Researcher: The target is the TerB family tellurite resistance protein from Runella sp. SP2.

Target sequence: MFNGCIEVRWGESLLALSFYNKTNMRMSPYIFSGLGSAAYALIKADGQERSLDSLSARYILLEQKPHGIQAINTFLLREHHNSTTEEAYHFAMDCFRKHRGKLTPEVKSKLLTVMEQIMEADNRISPREINFMEKFKDDLEKF

Starting minibinder: MTKEEAIAEVRRLLREAYENEGDRERQQKLFAKALILAQHYAPELTDEEFQEVAGELRDAARYVGMSPLYFATIDHALRRRARARQ

Predicted complex (target, then binder):
């Protein structure tokens, strides 16, 4: 019953998301679920619990238009379950794969930009984060 | 930001959420900001402070129609605070 890209629905948000998708085909809320999970995986890959507590990274996700709430909700879900990097990455890639028709070059560029902002938010960039971002970019280009 | 300032900001965000009846998306965004801030400062709160803030967050979550997942997130912050105080 559950789609791997859709884990949480909030009250009347389904109707709002349906209407919004009709007018904003490139900005699917499910792409933002993928973004939230990818951001969690990025931070988790670094192995520093301090990074998971980053207030700036969480606010960056929340402020993304039009579906920042979907991104942060997915991030918080991964954190609540203490998901592994691999689990969170796989979920994100499943979201992108299932909605590949919405991954225009512009959307891919936005995803990369947001992930880079999150990586840079705590003024520390580790080799693990750099390697993660290289893999993320390569995998995202396959869609 | 001090923990006292953070508690005050959490309460301000929740008050603003209550004041935005008719705009459920904005209410939920304000709630999410408050929860994130509270979770960040949870290790610095006394038990009494945390119980008060957690109760306020739970009440607000019900009001704005947030998922039961947010209640579990609040409980997760309790466990992190307990570990931090040891």
């Amino acid at each position: 019953m559950f789609n791997g890209c859709i884990e949480v629905r909030w009250g009347e948000s389904l109707l709002a998301l349906s209407f919004y998708n009709k007018t904003n085909m490139r900005m699917s809320p499910y792409i933002f679920s993928g973004l939230g999970s990818a951001a969690y995986a990025l931070i988790k890959a670094d192995g520093q619990e301090r990074s998971l507590d980053s207030l700036s990274a969480r606010y960056i996700l929340l402020e993304q238009k039009p579906h920042g709430i979907q991104a942060i909700n997915t991030f918080l879900l991964r954190e609540h379950h203490n998901s592994t990097t691999e689990e969170a990455y796989h979920f994100a890639m499943d979201c992108f794969r299932k909605h590949r028709g919405k991954l225009t070059p512009e959307v891919k560029s936005k995803l990369l930009t947001v992930m880079e902002q999150i990586m840079e938010a705590d003024n520390r960039i580790s080799p693990r984060e750099i390697n993660f971002m290289e893999k993320f970019k390569d995998d995202l280009e396959k869609f | 930001m001090t923990k006292e300032e953070a508690i005050a900001e959490v309460r301000r965000l929740l008050r603003e959420a209550y004041e935005n009846e008719g705009d459920r998306e904005r209410q939920q965004k304000l709630f999410a900001k408050a929860l994130i801030l509270a979770q960040h400062y949870a290790p610095e709160l006394t038990d009494e402070e945390f119980q008060e803030v957690a109760g306020e967050l739970r009440d607000a979550a019900r009001y704005v129609g947030m998922s039961p997942l947010y209640f579990a997130t609040i409980d997760h912050a309790l466990r992190r605070r307990a570990r931090a105080r040891q």

Modeller: All structures and binding effects here are computed, and would need experiments to confirm them.

Researcher: What happens when the binder takes K29R, I36E and L69A together?

Modeller: On binder helix 2, K29 touches target L62 and forms a salt bridge with E63, while I36 rests against target R58, Y59 and I72. On helix 4, L69 meets target L77. The variant is predicted to impair binding, so the starting design remains the incumbent. No reliable pose emerges. Burying a charged glutamate in a largely nonpolar site may be costly, but the three effects cannot be separated.

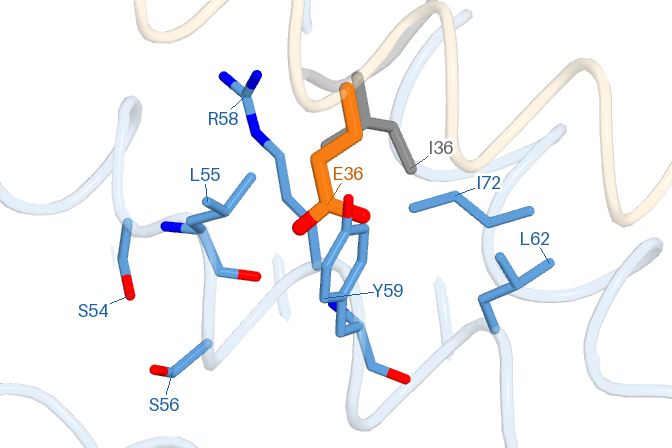
I36E laid onto the earlier pose near target R58, Y59 and I72, with the old side chain gray, the new one orange and target residues blue. Only one of the repeated predictions is pictured each time, with dashes for its possible hydrogen bonds; some don't hold up in repeat predictions, and the text doesn't count them.

Researcher: What about A72I, on helix 4?

Modeller: The alanine only grazes target H80. Isoleucine is predicted to improve binding greatly, and this variant becomes the incumbent. The new side chain lies against target L76, L77 and H80. The pose shifts, bringing binder L69 against target L76 while binder Y70 loses its packing with N73. Covering the two target leucines with a hydrophobic group probably explains the gain in this design.

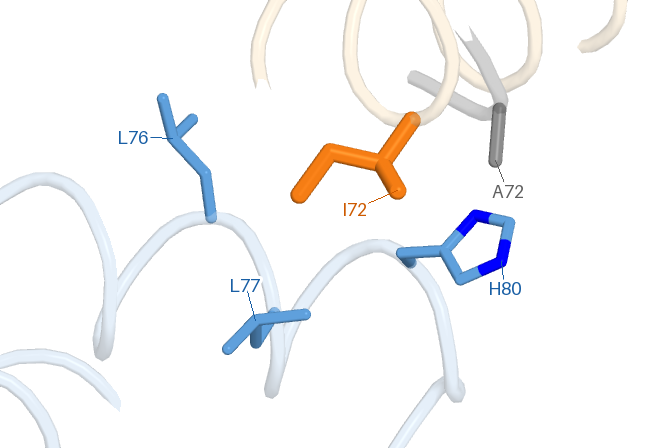
A72I beside target L76, L77 and H80.

Researcher: And H76V, one turn along?

Modeller: Binder H76 leans on target E79. The substitution is predicted to improve binding and is carried forward. Valine touches both E79 and H80 of the target. Binder D75 gains a hydrogen bond to H80, and binder R80 a salt bridge with E79, although R80 also nears the positive target R58 and binder Q39 loses its bond to E79. A compact nonpolar side chain may let its polar neighbours reach their partners.

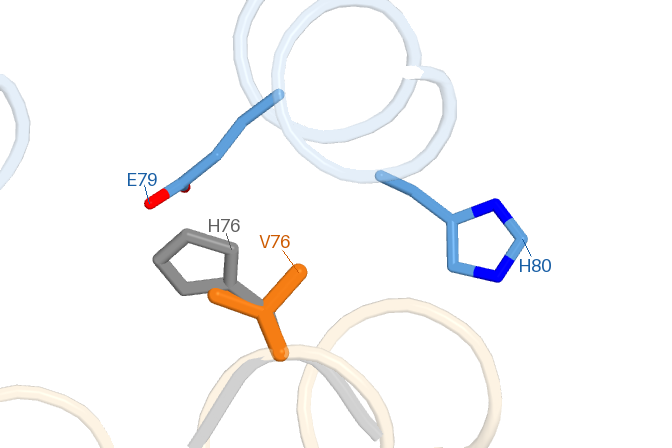
H76V with target E79 and H80.

Researcher: How do I72T, D75N and R80A fare?

Modeller: Binder I72 covers target L76, L77 and H80, D75 hydrogen bonds to that histidine, and R80 touches target D53 and pairs with E79. Together they are predicted to impair binding severely. Threonine keeps the same neighbours, but asparagine lacks the hydrogen bond and alanine makes no lasting contact. Losing those polar links is a plausible cause.

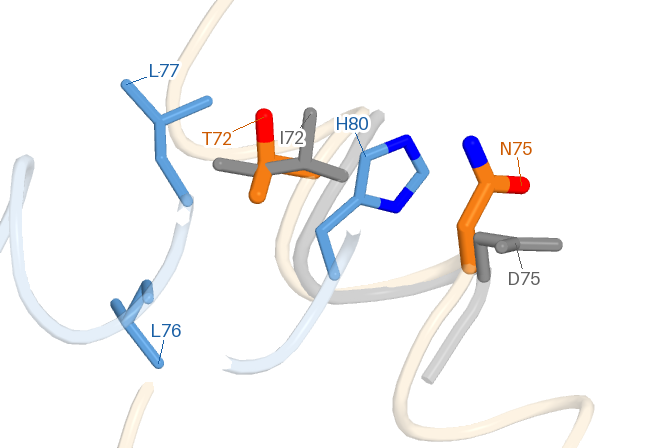
I72T and D75N facing target L76, L77 and H80.

Researcher: What of I36V, Q39N and H40T on helix 2?

Modeller: Binder I36 meets target R58, Y59 and I72, and Q39 hydrogen bonds to R58. Binder H40 bonds to the target's D53 backbone and rests on L55. This set is predicted to impair binding greatly. Valine and asparagine keep their predecessors' partners, whereas threonine retains L55 without the backbone bond. Binder K29 and L69 also lose some packing. Three shortened side chains may fit more loosely overall.

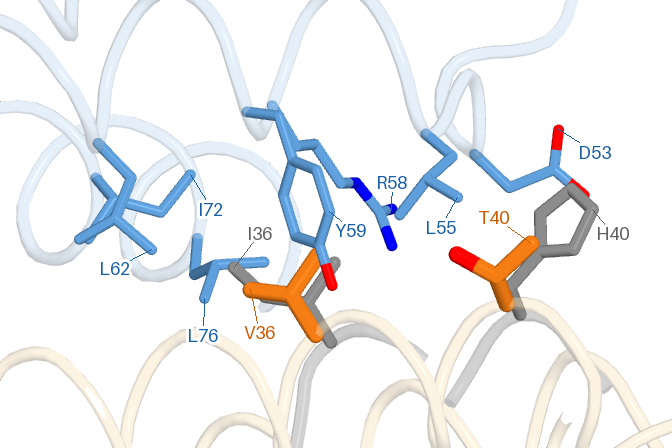
I36V and H40T near target D53, L55, R58 and Y59.

Researcher: What does Y41F do?

Modeller: Binder Y41 has no persistent contact with the target. Binding is predicted to stay essentially unchanged, and the incumbent is kept. Phenylalanine makes no steady contact either, so the hydroxyl seems to matter little, even though binder K29 loses its packing against target E63.

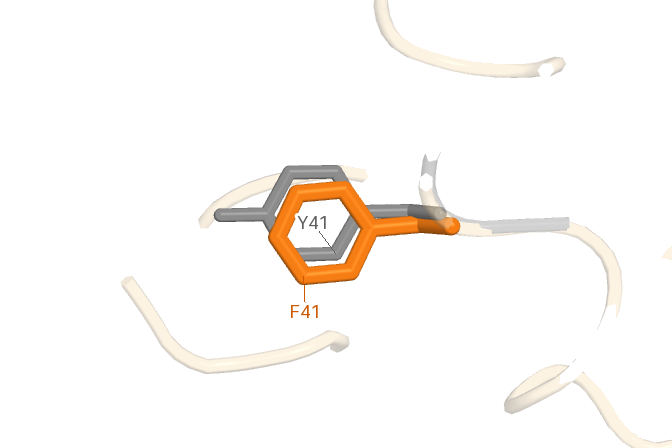
Y41F, with no target residue close enough to draw.

Researcher: And M66W?

Modeller: Binder M66 just brushes target I69. Tryptophan is predicted to impair binding sharply. It finds no stable partner, and binder R80 stops resting against target D53. The large ring might disturb how helix 4 sits, but the contacts do not explain so large an effect.

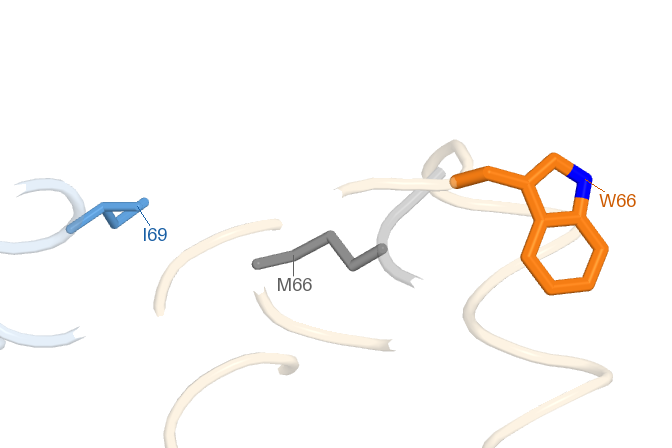
M66W near target I69.

Researcher: Suppose the binder takes I36Y, L37K and L69S.

Modeller: I36 sits among target R58, Y59 and I72, L37 skims target L55 and Y59, and L69 now touches target N73 and L76. The combination is predicted to impair binding heavily, and its placement is uncertain. Added bulk, a new charge and the loss of a hydrophobic side chain could each contribute.

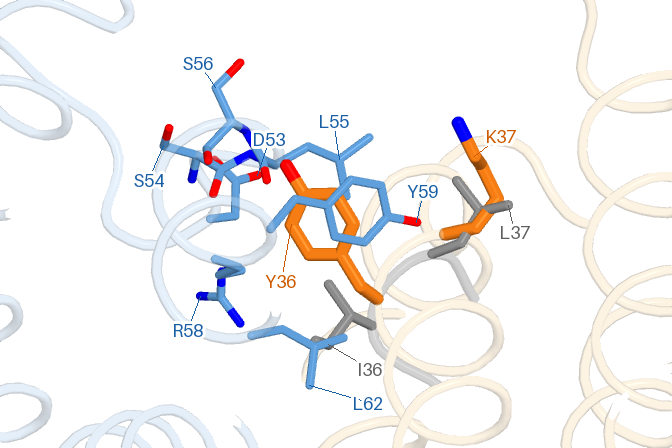
I36Y and L37K laid onto the earlier pose near target L55, R58 and Y59.

Researcher: How about E25H, V76S and R79N?

Modeller: Binder E25 lightly touches target P66 and I69, V76 meets target E79 and H80, and R79 hydrogen bonds to the H80 backbone. These substitutions are predicted to impair binding greatly. Histidine stays peripheral, serine bonds to H80, and asparagine loses hold of the target. Binder L69 and I72 both lose target L76, though binder T73 picks it up. The new hydrogen bond apparently cannot repay the lost packing and backbone bond.

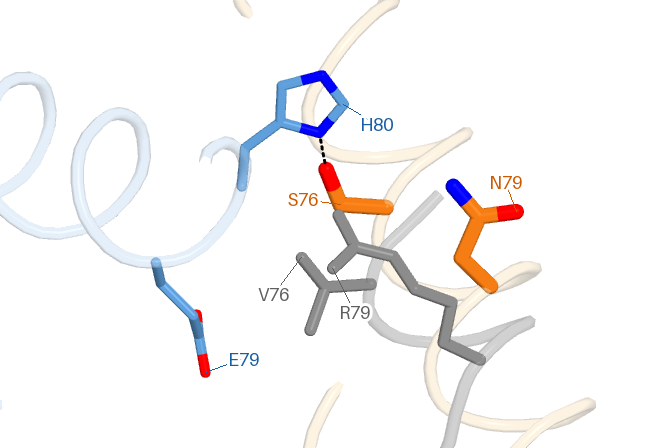
V76S and R79N beside target E79 and H80.

Researcher: What happens with M66L?

Modeller: The methionine has only its glancing contact with target I69. Leucine is predicted to impair binding by a wide margin. It grazes I69 too, but binder Q39 loses its bond to target R58, and binder L69 leaves target L76. Both replacements at 66 disturb contacts elsewhere, suggesting that methionine supports the interface indirectly.

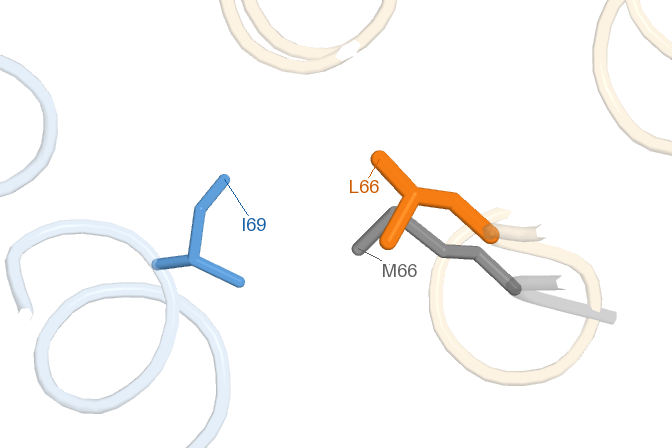
M66L alongside target I69.

Researcher: And A32F?

Modeller: Binder A32 touches target L62. Phenylalanine there is predicted to impair binding strongly. It reaches target L62, I69, I72 and L76, and binder I36 trades target I72 for L76. However, binder K33 loses its backbone hydrogen bond to target Y59, and K29 its packing on E63. The ring may be too bulky, gaining contacts while displacing its neighbours.

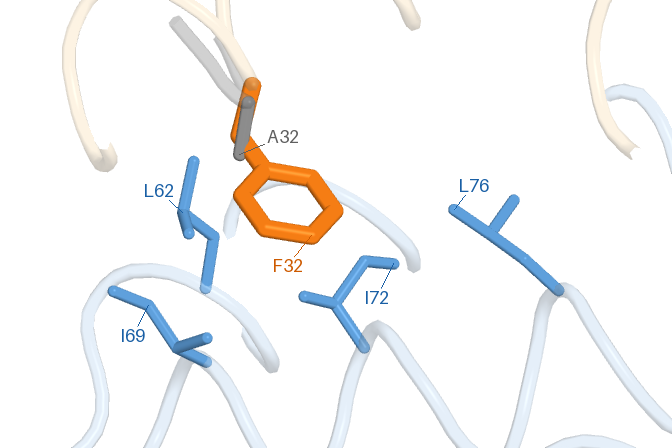
A32F among target L62, I69, I72 and L76.

Researcher: What do L69H, V76L and R79N give?

Modeller: Binder L69 lies against target N73 and L76, V76 against E79 and H80, and R79 bonds to the H80 backbone. The variant is predicted to impair binding severely and has no dependable pose. R79N appears in another unfavourable variant, which makes the shortened side chain a suspect, but it never occurs alone.

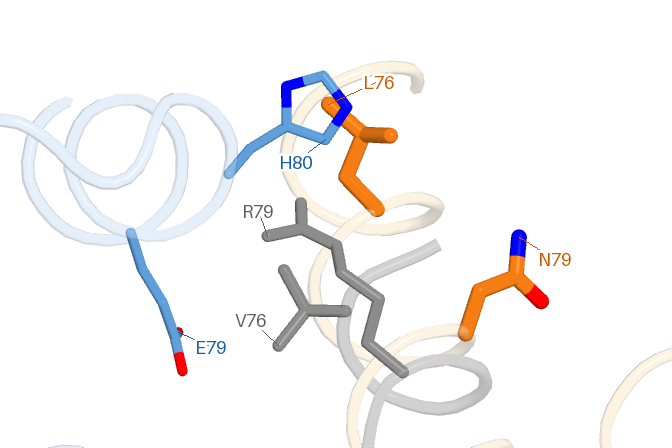
V76L and R79N laid onto the earlier pose by target E79 and H80.

Researcher: And Q39G, I72L and D75E?

Modeller: Binder Q39 and D75 hydrogen bond to target R58 and H80 respectively, while binder I72 covers target L76, L77 and H80. This trio is predicted to impair binding greatly. Leucine keeps those partners and glutamate still touches H80, but both hydrogen bonds vanish. Binder M66 gains packing on target I69, while R80 loses it on D53. The missing bonds probably matter, and glycine may also destabilize the helix.

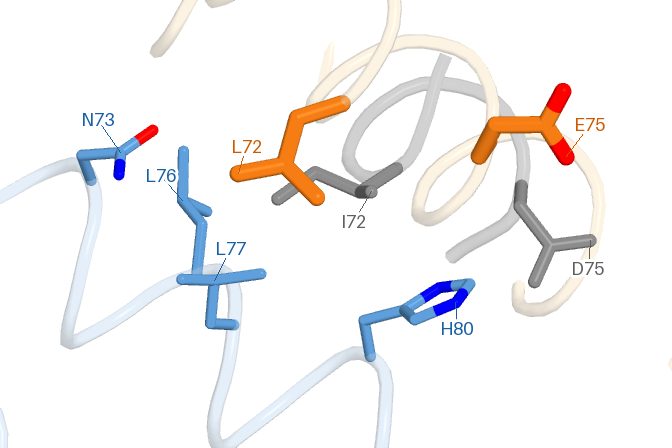
I72L and D75E with target N73, L76, L77 and H80.

Researcher: What about A32R, I72L and R79Y?

Modeller: Binder A32 faces target L62, binder I72 sits on target L76, L77 and H80, and R79 holds the H80 backbone. The changes are predicted to impair binding markedly, by a large margin. Without a trustworthy pose, the cause is uncertain, though a long, charged arginine seems ill suited to the hydrophobic surroundings of position 32.

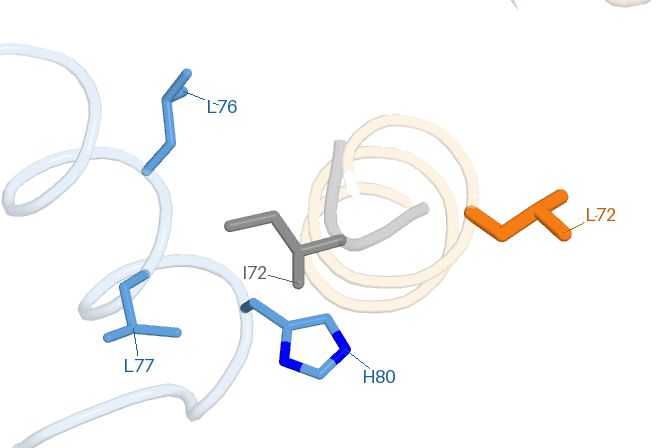
I72L laid onto the earlier pose near target L76, L77 and H80.

Researcher: How does the binder respond to H40I, L69Y and R80A?

Modeller: H40 engages target D53 and L55, L69 meets target N73 and L76, and R80 reaches target D53 and E79. Replacing them is predicted to impair binding heavily, and the new contacts cannot be read with confidence. Isoleucine cannot supply histidine's side-chain hydrogen bond, nor alanine arginine's salt bridge, which may be part of the cost.

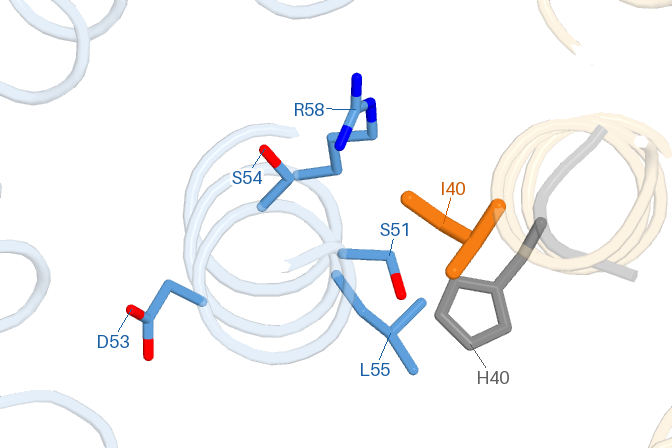
H40I near target D53, L55 and R58.

Researcher: What about K29F, A32I and I36L?

Modeller: Binder K29 touches target L62 and forms a salt bridge with E63, A32 meets L62, and I36 lies against target R58, Y59 and I72. The variant is predicted to improve binding and becomes the incumbent. Phenylalanine rests on target L62 and E63, isoleucine extends to target I69 and I72, and leucine adds target L76. Broader hydrophobic contact seems to outweigh losing the salt bridges from binder K29 and K33 to E63. Unlike A32F, this set preserves the K33 backbone bond to Y59, though no single substitution can take the credit.

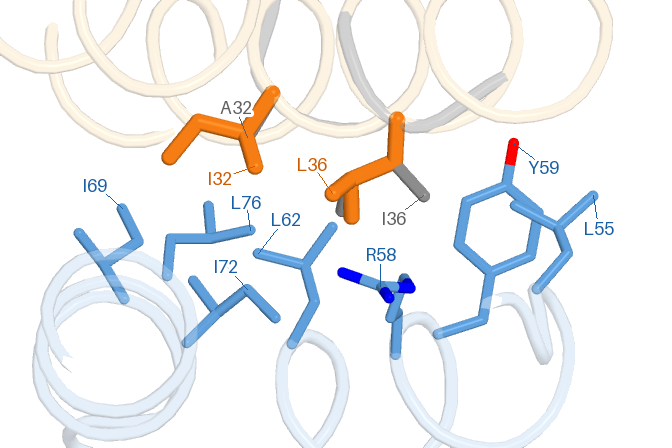
I36L and A32I, with the old binder laid onto the new pose, near target Y59, L62, I69, I72 and L76.

Researcher: And L36I, P68E and I72A?

Modeller: Binder L36 touches target R58, Y59, I72 and L76, P68 has no steady partner, and binder I72 covers target L76, L77 and H80. Predicted binding is about level, so the incumbent stays. Isoleucine at 36 loses target I72, and binder K33 loses its bond to Y59. Alanine gives up both leucines but touches H80 and bonds to it through its own backbone. That bond may compensate, though the contacts do not fully explain the tolerance. The value of isoleucine at 72 appears to depend on context.

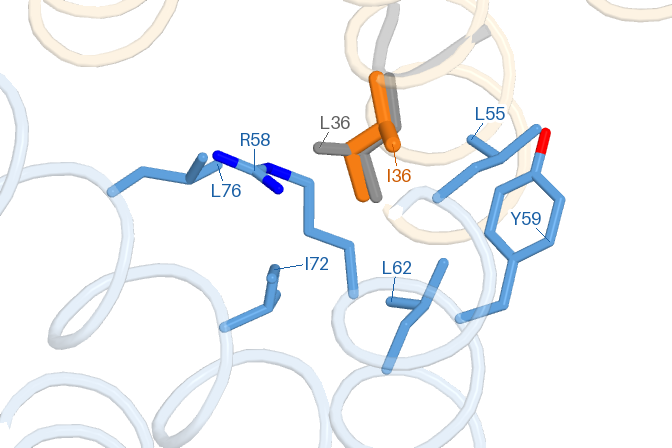
L36I among target R58, Y59, I72 and L76.

Researcher: What does H40M do alone?

Modeller: Binder H40 bonds to the target's D53 backbone and leans on L55. Methionine is predicted to impair binding greatly. It touches both residues without the hydrogen bond. On helix 4, binder I72 loses target L76 and L77, and D75 its bond to H80, while binder L69 gains target L77 and Y70 bonds to N73. The histidine's bond may therefore help position the whole binder.

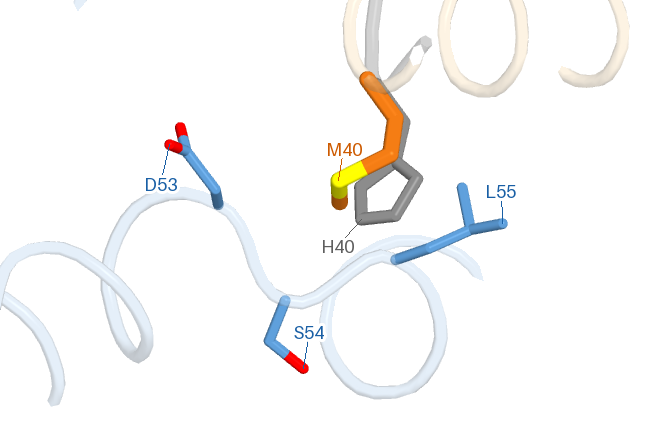
H40M beside target D53, S54 and L55.

Researcher: And Q39Y, P68G and R80M?

Modeller: Binder Q39 bonds to target R58, and P68 makes no lasting contact. Binder R80, though near R58, now forms salt bridges with target D53 and E79 and bonds to the L52 backbone. This variant is predicted to impair binding. Tyrosine lies against R58 and hydrogen bonds to E79, but methionine and glycine find no stable partner. Losing the arginine's network probably outweighs what tyrosine adds.

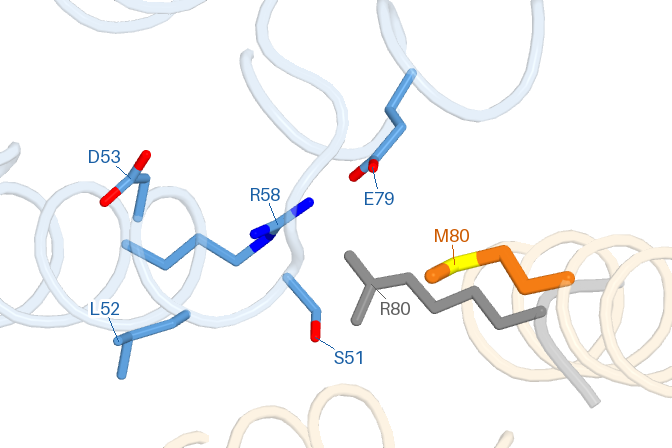
R80M near target L52, D53, R58 and E79.

Researcher: Which design comes out best overall?

Modeller: The incumbent carrying K29F, A32I, I36L, A72I and H76V. Together these are predicted to improve binding greatly over the start, with a confidently modelled interface.

Final sequence: MTKEEAIAEVRRLLREAYENEGDRERQQFLFIKALLLAQHYAPELTDEEFQEVAGELRDAARYVGMSPLYFITIDVALRRRARARQ

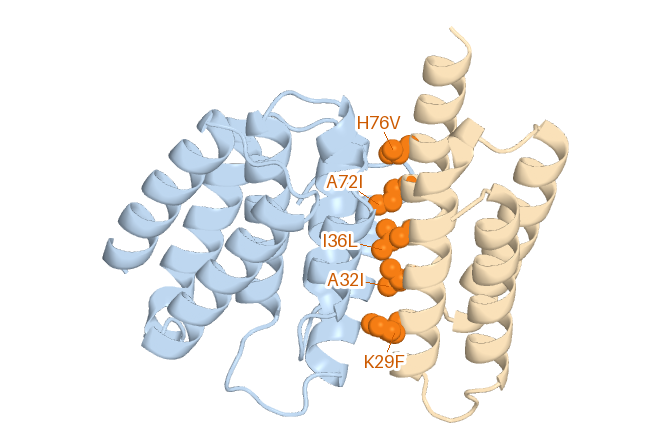
The whole final complex, with the target pale blue, the binder pale orange and side chains that differ from the start as orange spheres.

Researcher: So what does this target want from a binder?

Modeller: The predictions favor hydrophobic packing from two helices, bordered by specific polar links. On binder helix 2, F29, I32 and L36 work as a set over target Y59, L62, I69, I72 and L76. On helix 4, binder L69 and I72 cover target N73, L76 and L77, although alanine at 72 is tolerated in one combination. A compact valine at 76 suits target E79 and H80.

Among the polar links, binder H40 to the target's D53 backbone has the clearest support. Combined substitutions also favor keeping binder Q39 for target R58, D75 and R79 for target H80, and R80 for target D53 and E79. The predictions argue against phenylalanine at binder position 32 and against replacing M66 with leucine or tryptophan. Less directly, they argue against putting charges into the hydrophobic patch or shortening the side chains that make its surrounding hydrogen bonds.